The target, an ASCH domain-containing protein: MSTATTPSPVRQLTPLSELRVLSVKQPWAWQIFHDGKDIENRLLPIGNYRGPVAIFAPAHPDVAALRQLPSSIRRERRFEVGAVIGVANLVDSHDASWCGADEYGNALRMCSPWALRGQQHLVLTDPIALREPVEARGRRGLWRVGPGLLGRILEQLG

The starting binder, a nanobody (VHH): QVQLQESGGGLVQPGGSLRLSCAASGFTFSSYLMSWVRQAPGEGREWVSSITWVGAYTFYADSVKGRFTIARDNVKNTLYLLMDSLKSDDTAVYYCARPDRRPTRGFIDYWGQGTQVTVSS

Computed backbone of the complex, before any changes:
């Protein structure tokens, strides 16, 4: 156990003004906020941004994934599309090569059951669902929020 | 005071079935992904199965896929593992496990005492 007797440089939190938007198809976006999805998988690295991200659900869902949901969940849930549905923190991005061990060093499946082999794992923490979805137009990748959309999101966070 | 108490293990013949249970207390059970992990004699721990917060998805190791079923009851705070078509290779102590919320530490931070499953003729 290491103790720090002098303060290390405190990593500065990325302010909400730097918010990026990450597009995630339904139902996967819903699962970030309501079913514990802590990994978003991407084929390509997403760059160096770490900090708050808004989760935007595009208009067209992942129909195959919707069909795989238990029917009770499918019937009971409305999956918002064309909108930002919540905010989380992007704290890490890595491939699967070096993760998936318990505290004893025993190999477990990858860093999360949500993680896919051979992909980049975007690690999400601290999900906060918005009370009301904020309609938006989607873009590819991890994109910068415009001032109008930022304002509407921030109004619900505080 | 997270507590996880496994039960339901025993001695069965190959091809037999068992149902494991795990009673959970000391935390909001429905807000956690839950897992079964097993450890055979002289071996490291092997992940077996996981289930999401509300049970919308389940995950299985290849070695058990099609034979084992994970389930949860969020009203009773209980995790289950239904094991069918048991093989001698399934002999192990089975642990109910909760993931670690600290992402740099691996993903299991609590497990119970385990329940012994022995498959032999």
């Amino acid at each position: 156990m290491s103790t720090a007797t002098t303060p290390s440089p405190v990593r500065q939190l990325t302010p909400l003004s730097e918010l990026r938007v990450l597009s995630v198809k339904q139902p996967w976006a819903w699962q970030i906020f309501h079913d514990g999805k802590d990994i978003e998988n991407r084929l390509l690295p997403i760059g160096n941004y770490r900090g708050p991200v808004a989760i935007f659900a595009p208009a067209h869902p992942d129909v195959a994934a919707l069909r795989q949901l238990p029917s009770s969940i499918r019937r009971e849930r409305r999956f918002e599309v064309g909108a930002v549905i919540g905010v989380a923190n992007l704290v890490d991005s890595h491939d699967a090569s070096w993760c998936g061990a318990d505290e004893y060093g025993n190999a477990l499946r990858m860093c999360s059951p949500w993680a896919l082999r051979g992909q980049q794992h975007l690690v999400l923490t601290d999900p906060i669902a918005l009370r009301e979805p904020v309609e938006a137009r989607g873009r590819r990748g991890l994109w910068r929020v415009g001032p109008g959309l930022l304002g509407r999101i921030l109004e619900q966070l505080g | 005071q997270v507590q996880l108490q496994e039960s339901g293990g025993g001695l069965v013949q190959p091809g037999g079935s068992l149902r494991l249970s795990c009673a959970a207390s000391g935390f909001t059970f429905s807000s956690y992904l839950m897992s079964w992990v097993r450890q055979a004699p002289g071996e490291g721990r092997e992940w077996v199965s996981s289930i999401t917060w509300v049970g919308a998805y389940t995950f299985y190791a290849d070695s058990v896929k099609g034979r084992f079923t994970i389930a949860r009851d969020n009203v009773k705070n209980t995790l289950y593992l239904l094991m069918d078509s048991l093989k001698s290779d399934d002999t192990a102590v089975y642990y109910c496990a909760r993931p670690d919320r600290r992402p740099t530490r691996g993903f299991i931070d609590y497990w119970g005492q385990g329940t012994q499953v022995t498959v032999s003729s």

The site centered on target D35, in a helix, and a target loop carrying L108, R109, P113 and W114. Binder CDR2 supplied most contacts, hydrogen-bonding to D35 and setting aromatic rings against W114, while CDR3 rested on L108. Numbering is sequential along each chain rather than by antibody convention. All structures and binding changes were computed, and none was measured. Each variant was built on the baseline, the best design so far, and every swap refers to the binder.

L33->I/F59->L changed a CDR1 leucine touching target P113 and a CDR2 phenylalanine touching P113 and W114. Modeling suggested that the pair greatly loosened binding relative to the baseline. No reliable pose emerged. Losing the flat ring may have hurt, but the swaps were not separated here.

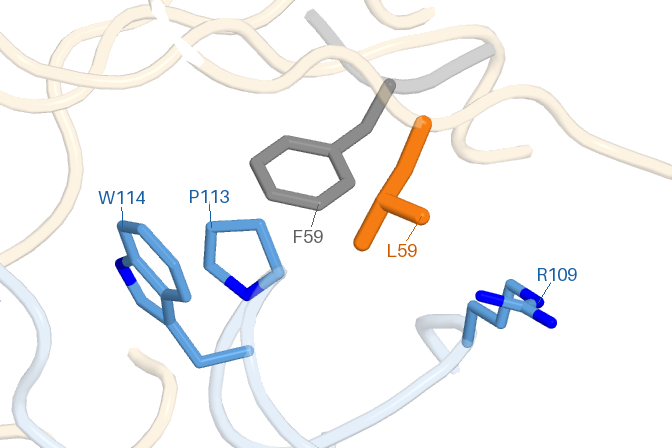
F59->L near target R109, P113 and W114, with the old side chain gray, the new orange and target residues blue. Dashes in these pictures mark polar contacts in a single prediction; the text follows the consensus of the predictions, so the two can differ.

T52->R/A56->Y enlarged two CDR2 residues. T52 had hydrogen-bonded to target D35 and packed against W114, while A56 had grazed target W30, Q31, D35, L69 and P70. Predicted association deteriorated sharply. The binder could not be placed confidently, possibly because either larger side chain crowded the interface.

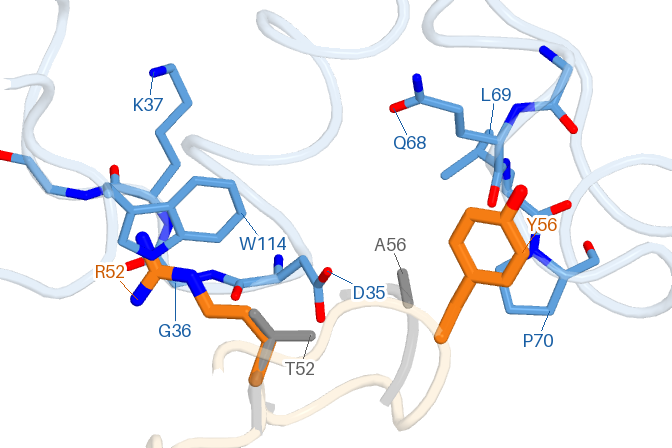
T52->R/A56->Y overlaid on the baseline pose, near target D35, L69, P70 and W114.

T52->D put a carboxylate in place of the hydroxyl group beside target D35. Computed binding went far down. The pose was uncertain, but repulsion between neighboring aspartates was a plausible cause.

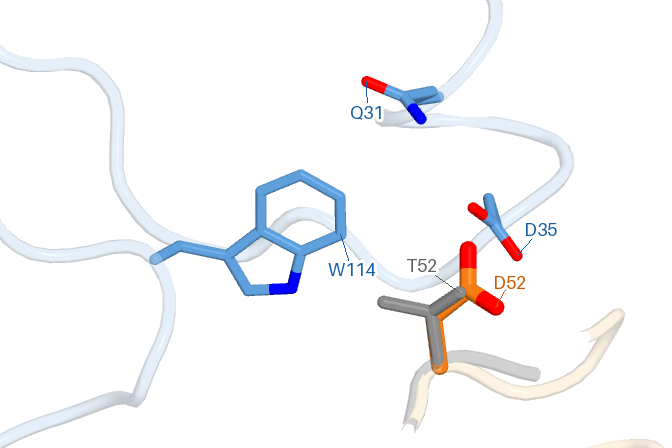
T52->D overlaid on the baseline pose, with target Q31, D35 and W114.

T52->R alone introduced a positive charge where threonine met target D35 and W114. The binder ended up binding far worse in the prediction. No dependable pose resulted, suggesting that a complementary charge could not compensate for excess length.

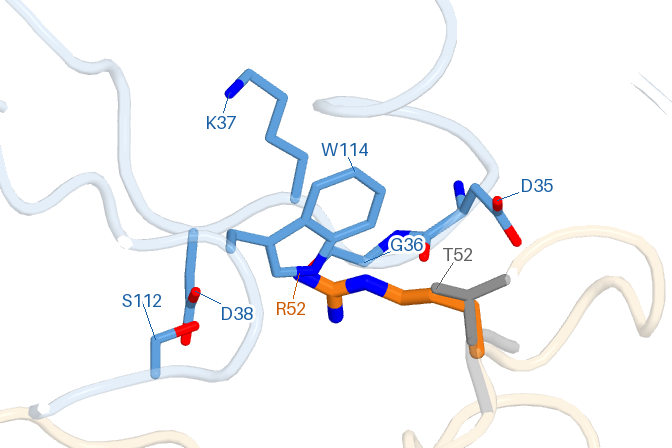
T52->R overlaid on the baseline pose, near target D35, D38 and W114.

T52->S/F59->Y removed a methyl beside target D35 and added a hydroxyl to the ring against target P113 and W114. The model indicated looser binding than the baseline. Without a credible pose, neither change could be blamed from this pair alone.

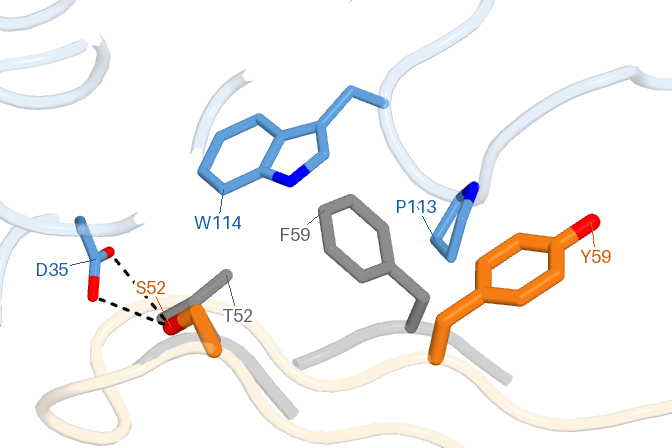
T52->S/F59->Y with target D35, P113 and W114.

L33->G/I108->V shrank the binder residues touching target P113 and, in CDR3, target L108. Association seemed to deteriorate in the model. The new contacts were unresolved; reduced hydrophobic surface or glycine's flexibility may have contributed.

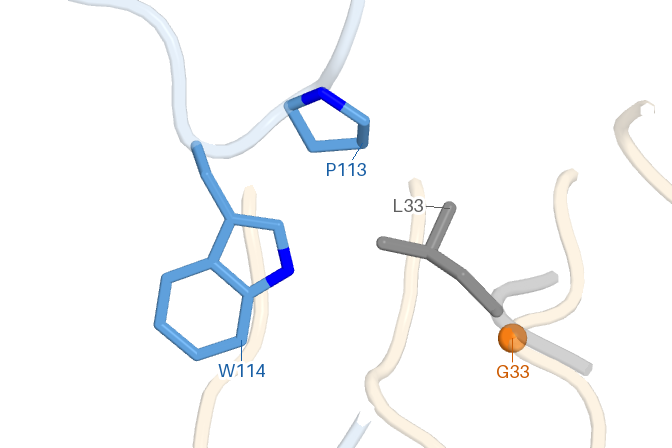
L33->G with target P113 and W114.

W53->L/F59->Y altered two CDR2 aromatics. W53 had lain across target H34, D35 and G36, its backbone hydrogen-bonded to D35, while F59 had covered target P113 and W114. Predicted binding fell steeply. No arrangement was trustworthy, and packing could have suffered at either position.

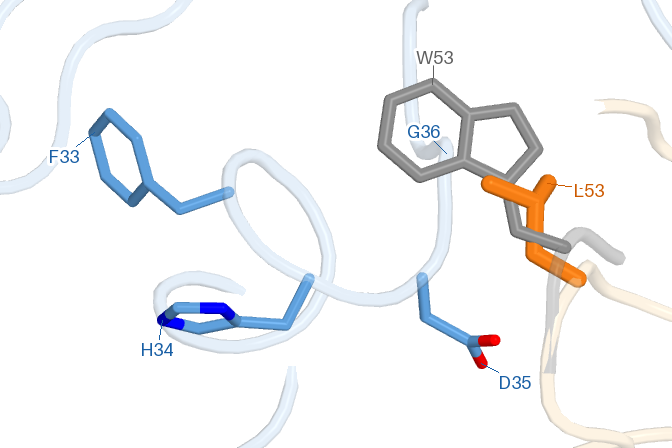
W53->L with target F33, H34, D35 and G36.

L33->Y/F59->N replaced two residues touching target P113, adding a ring at one and removing it at the other. The binder ended up with weaker computed binding. Its placement was unclear. Tyrosine may have been too bulky, or asparagine too small and polar for this patch.

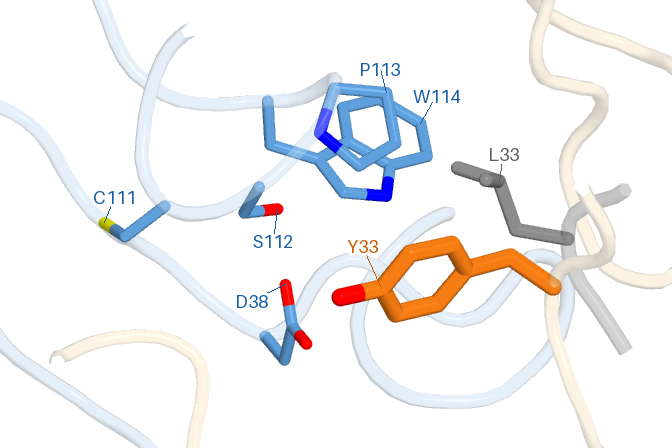
L33->Y near target D38, P113 and W114.

T52->N exchanged the hydroxyl beside target D35 for an amide. Modeling suggested much looser binding. No convincing pose was found. Asparagine can donate hydrogen bonds, but its reach and shape probably suited this spot poorly.

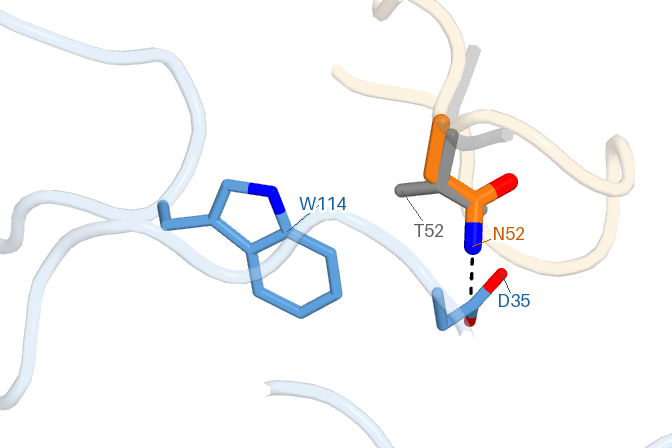
T52->N with target D35 and W114.

F107->H made a CDR3 ring resting on target L108 smaller and more polar. Predicted association seemed to hold, and the baseline was kept. Histidine made no persistent target contact, implying that the phenylalanine contact had contributed little.

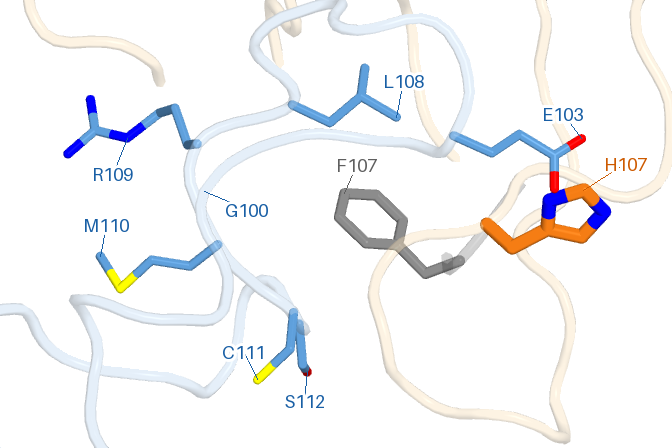
F107->H near target E103, L108 and R109.

T52->W placed an indole where threonine contacted target D35 and W114. Modeled binding dropped heavily. The pose was unreliable, consistent with crowding and loss of the hydroxyl.

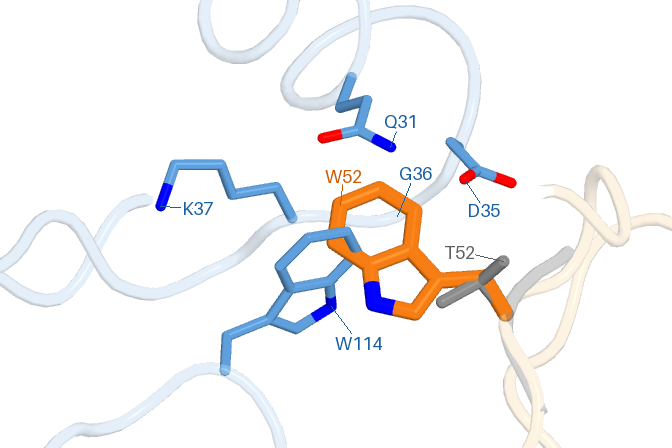
T52->W overlaid on the baseline pose, near target Q31, D35 and W114.

R105->K preserved the charge of a CDR3 residue that had brushed target A101, D102 and E103. The binder was predicted to bind about as well as before, and the swap was not retained. Lysine skimmed target C99, G100, A101 and C111, while binder W47 lost its packing against target R109. These contact changes apparently mattered little overall.

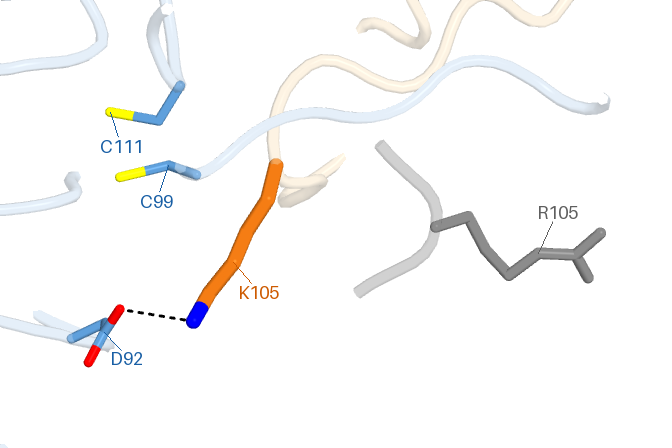
R105->K with target D92, C99 and C111, the old binder overlaid on the new pose.

F59->Y alone added a hydroxyl to the ring against target P113 and W114. The model suggested that this loosened binding severely. No pose was secure, but the ring's surroundings may have lacked room or a partner for a polar tip.

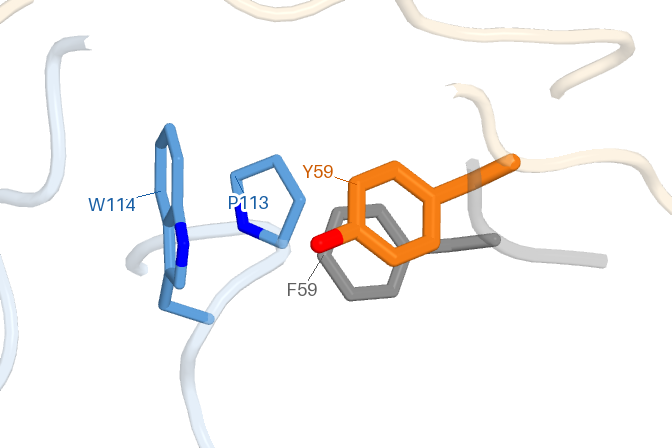
F59->Y with target P113 and W114.

W53->Y reduced the aromatic surface lying over target H34, D35 and G36. Computed association deteriorated. The contacts could not be assigned; a single ring perhaps covered this stretch less well than indole.

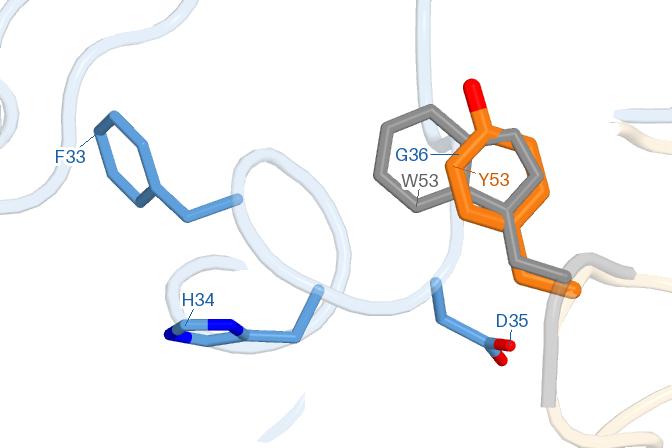
W53->Y with target F33, H34, D35 and G36.

W53->R substituted a flexible cation for the same indole over target H34 to G36. Predicted binding went down. The pose again remained undefined, and any attraction to target D35 apparently failed to replace the ring's packing.

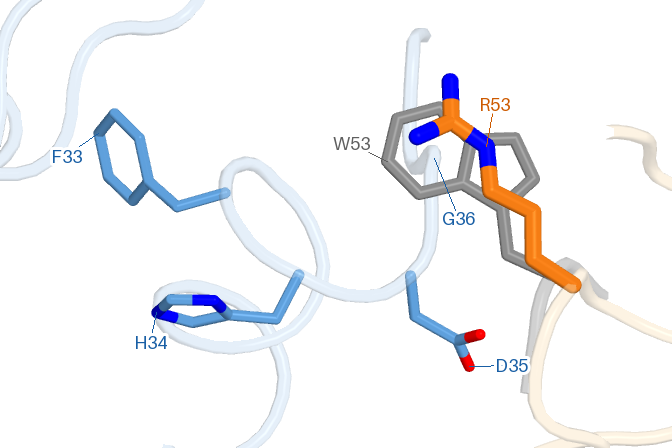
W53->R with target F33, H34, D35 and G36.

L33->I/R102->V reshaped the side chain touching target P113 and replaced a CDR3 arginine that had no persistent target contact. The binder ended up binding better in the prediction and became the baseline. I33 only grazed target G36, P113 and W114, and V102 made no lasting contact. The contacts did not explain the gain, and neither swap could be credited separately.

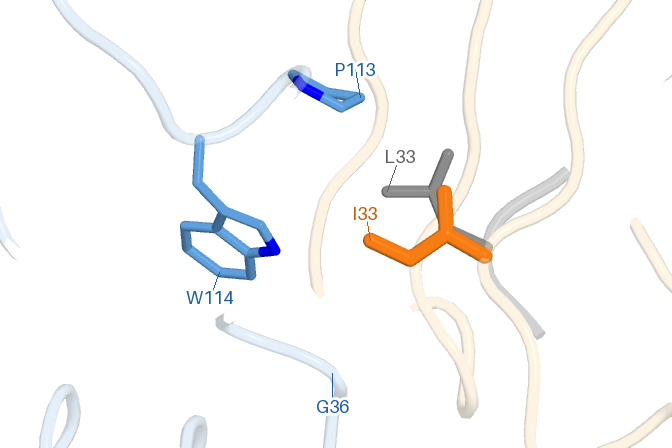
L33->I with target G36, P113 and W114.

T52->S, on this baseline, removed the methyl from the threonine contacting target D35 and W114. The modeled complex suggested tighter binding, and the swap was carried forward. Serine kept the hydrogen bond to D35 and the packing against both residues. Binder I33 now packed against target W114, while binder Y57 lost its packing on target Q31. A smaller hydroxyl-bearing residue may have let the loops settle more comfortably, which pointed to F59->Y as the likely liability in the earlier T52->S/F59->Y pair.

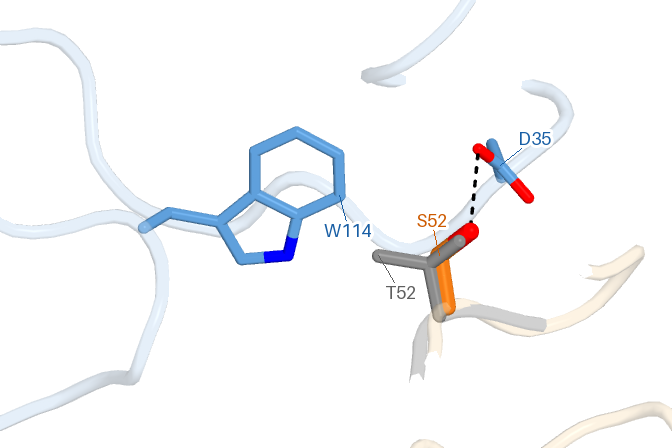
T52->S with target D35 and W114.

D100->E lengthened a CDR3 acid that had made no consistent target contact. Predicted association improved greatly, making this the baseline. E100 itself only brushed target C111, but the pose shifted. Binder P99, V102 and P103 gained packing against target L108, T125 and D38, respectively, while binder I33 lost its packing on target W114. The benefit was probably indirect, with the extra methylene favoring a better-seated CDR3.

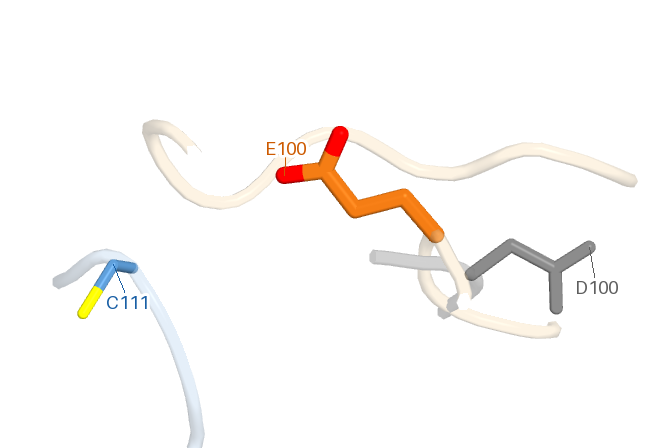
D100->E with target C111.

The best design carried L33->I/T52->S/D100->E/R102->V and had a confidently modeled interface, with far better predicted binding than the start. Its sequence was: QVQLQESGGGLVQPGGSLRLSCAASGFTFSSYIMSWVRQAPGEGREWVSSISWVGAYTFYADSVKGRFTIARDNVKNTLYLLMDSLKSDDTAVYYCARPERVPTRGFIDYWGQGTQVTVSS

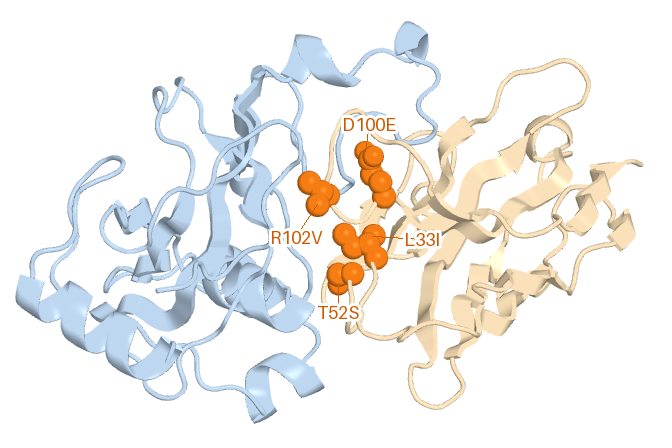
The whole final complex, target pale blue and binder pale orange, with side chains differing from the start as orange spheres.

The predictions favored a closely fitted CDR2 around target D35, P113 and W114. Binder position 52 needed a small hydroxyl-bearing side chain, preferably serine, which joined the backbones of binder W53 and V54 in hydrogen-bonding to D35. Tryptophan was preferred at 53 and phenylalanine at 59, probably for their broad, flat packing surfaces. Binder Y57 also packed against target W28 and W114, although it was never varied.

In CDR3, the predictions favored E100, tested alongside I33, S52 and V102. In that complex, binder P103 nestled among target D38, I39, C111, S112 and V123, binder R105 hydrogen-bonded to target W98, Y104 and N106, and binder G106 paired with the backbone of target A107 and L108. The tolerance at binder positions 105 and 107 was seen only before the pose shifted and may not carry over. The swaps to avoid, by these predictions, were charged, amide or bulky residues at 52, replacements for the indole at 53, and even an added hydroxyl at 59.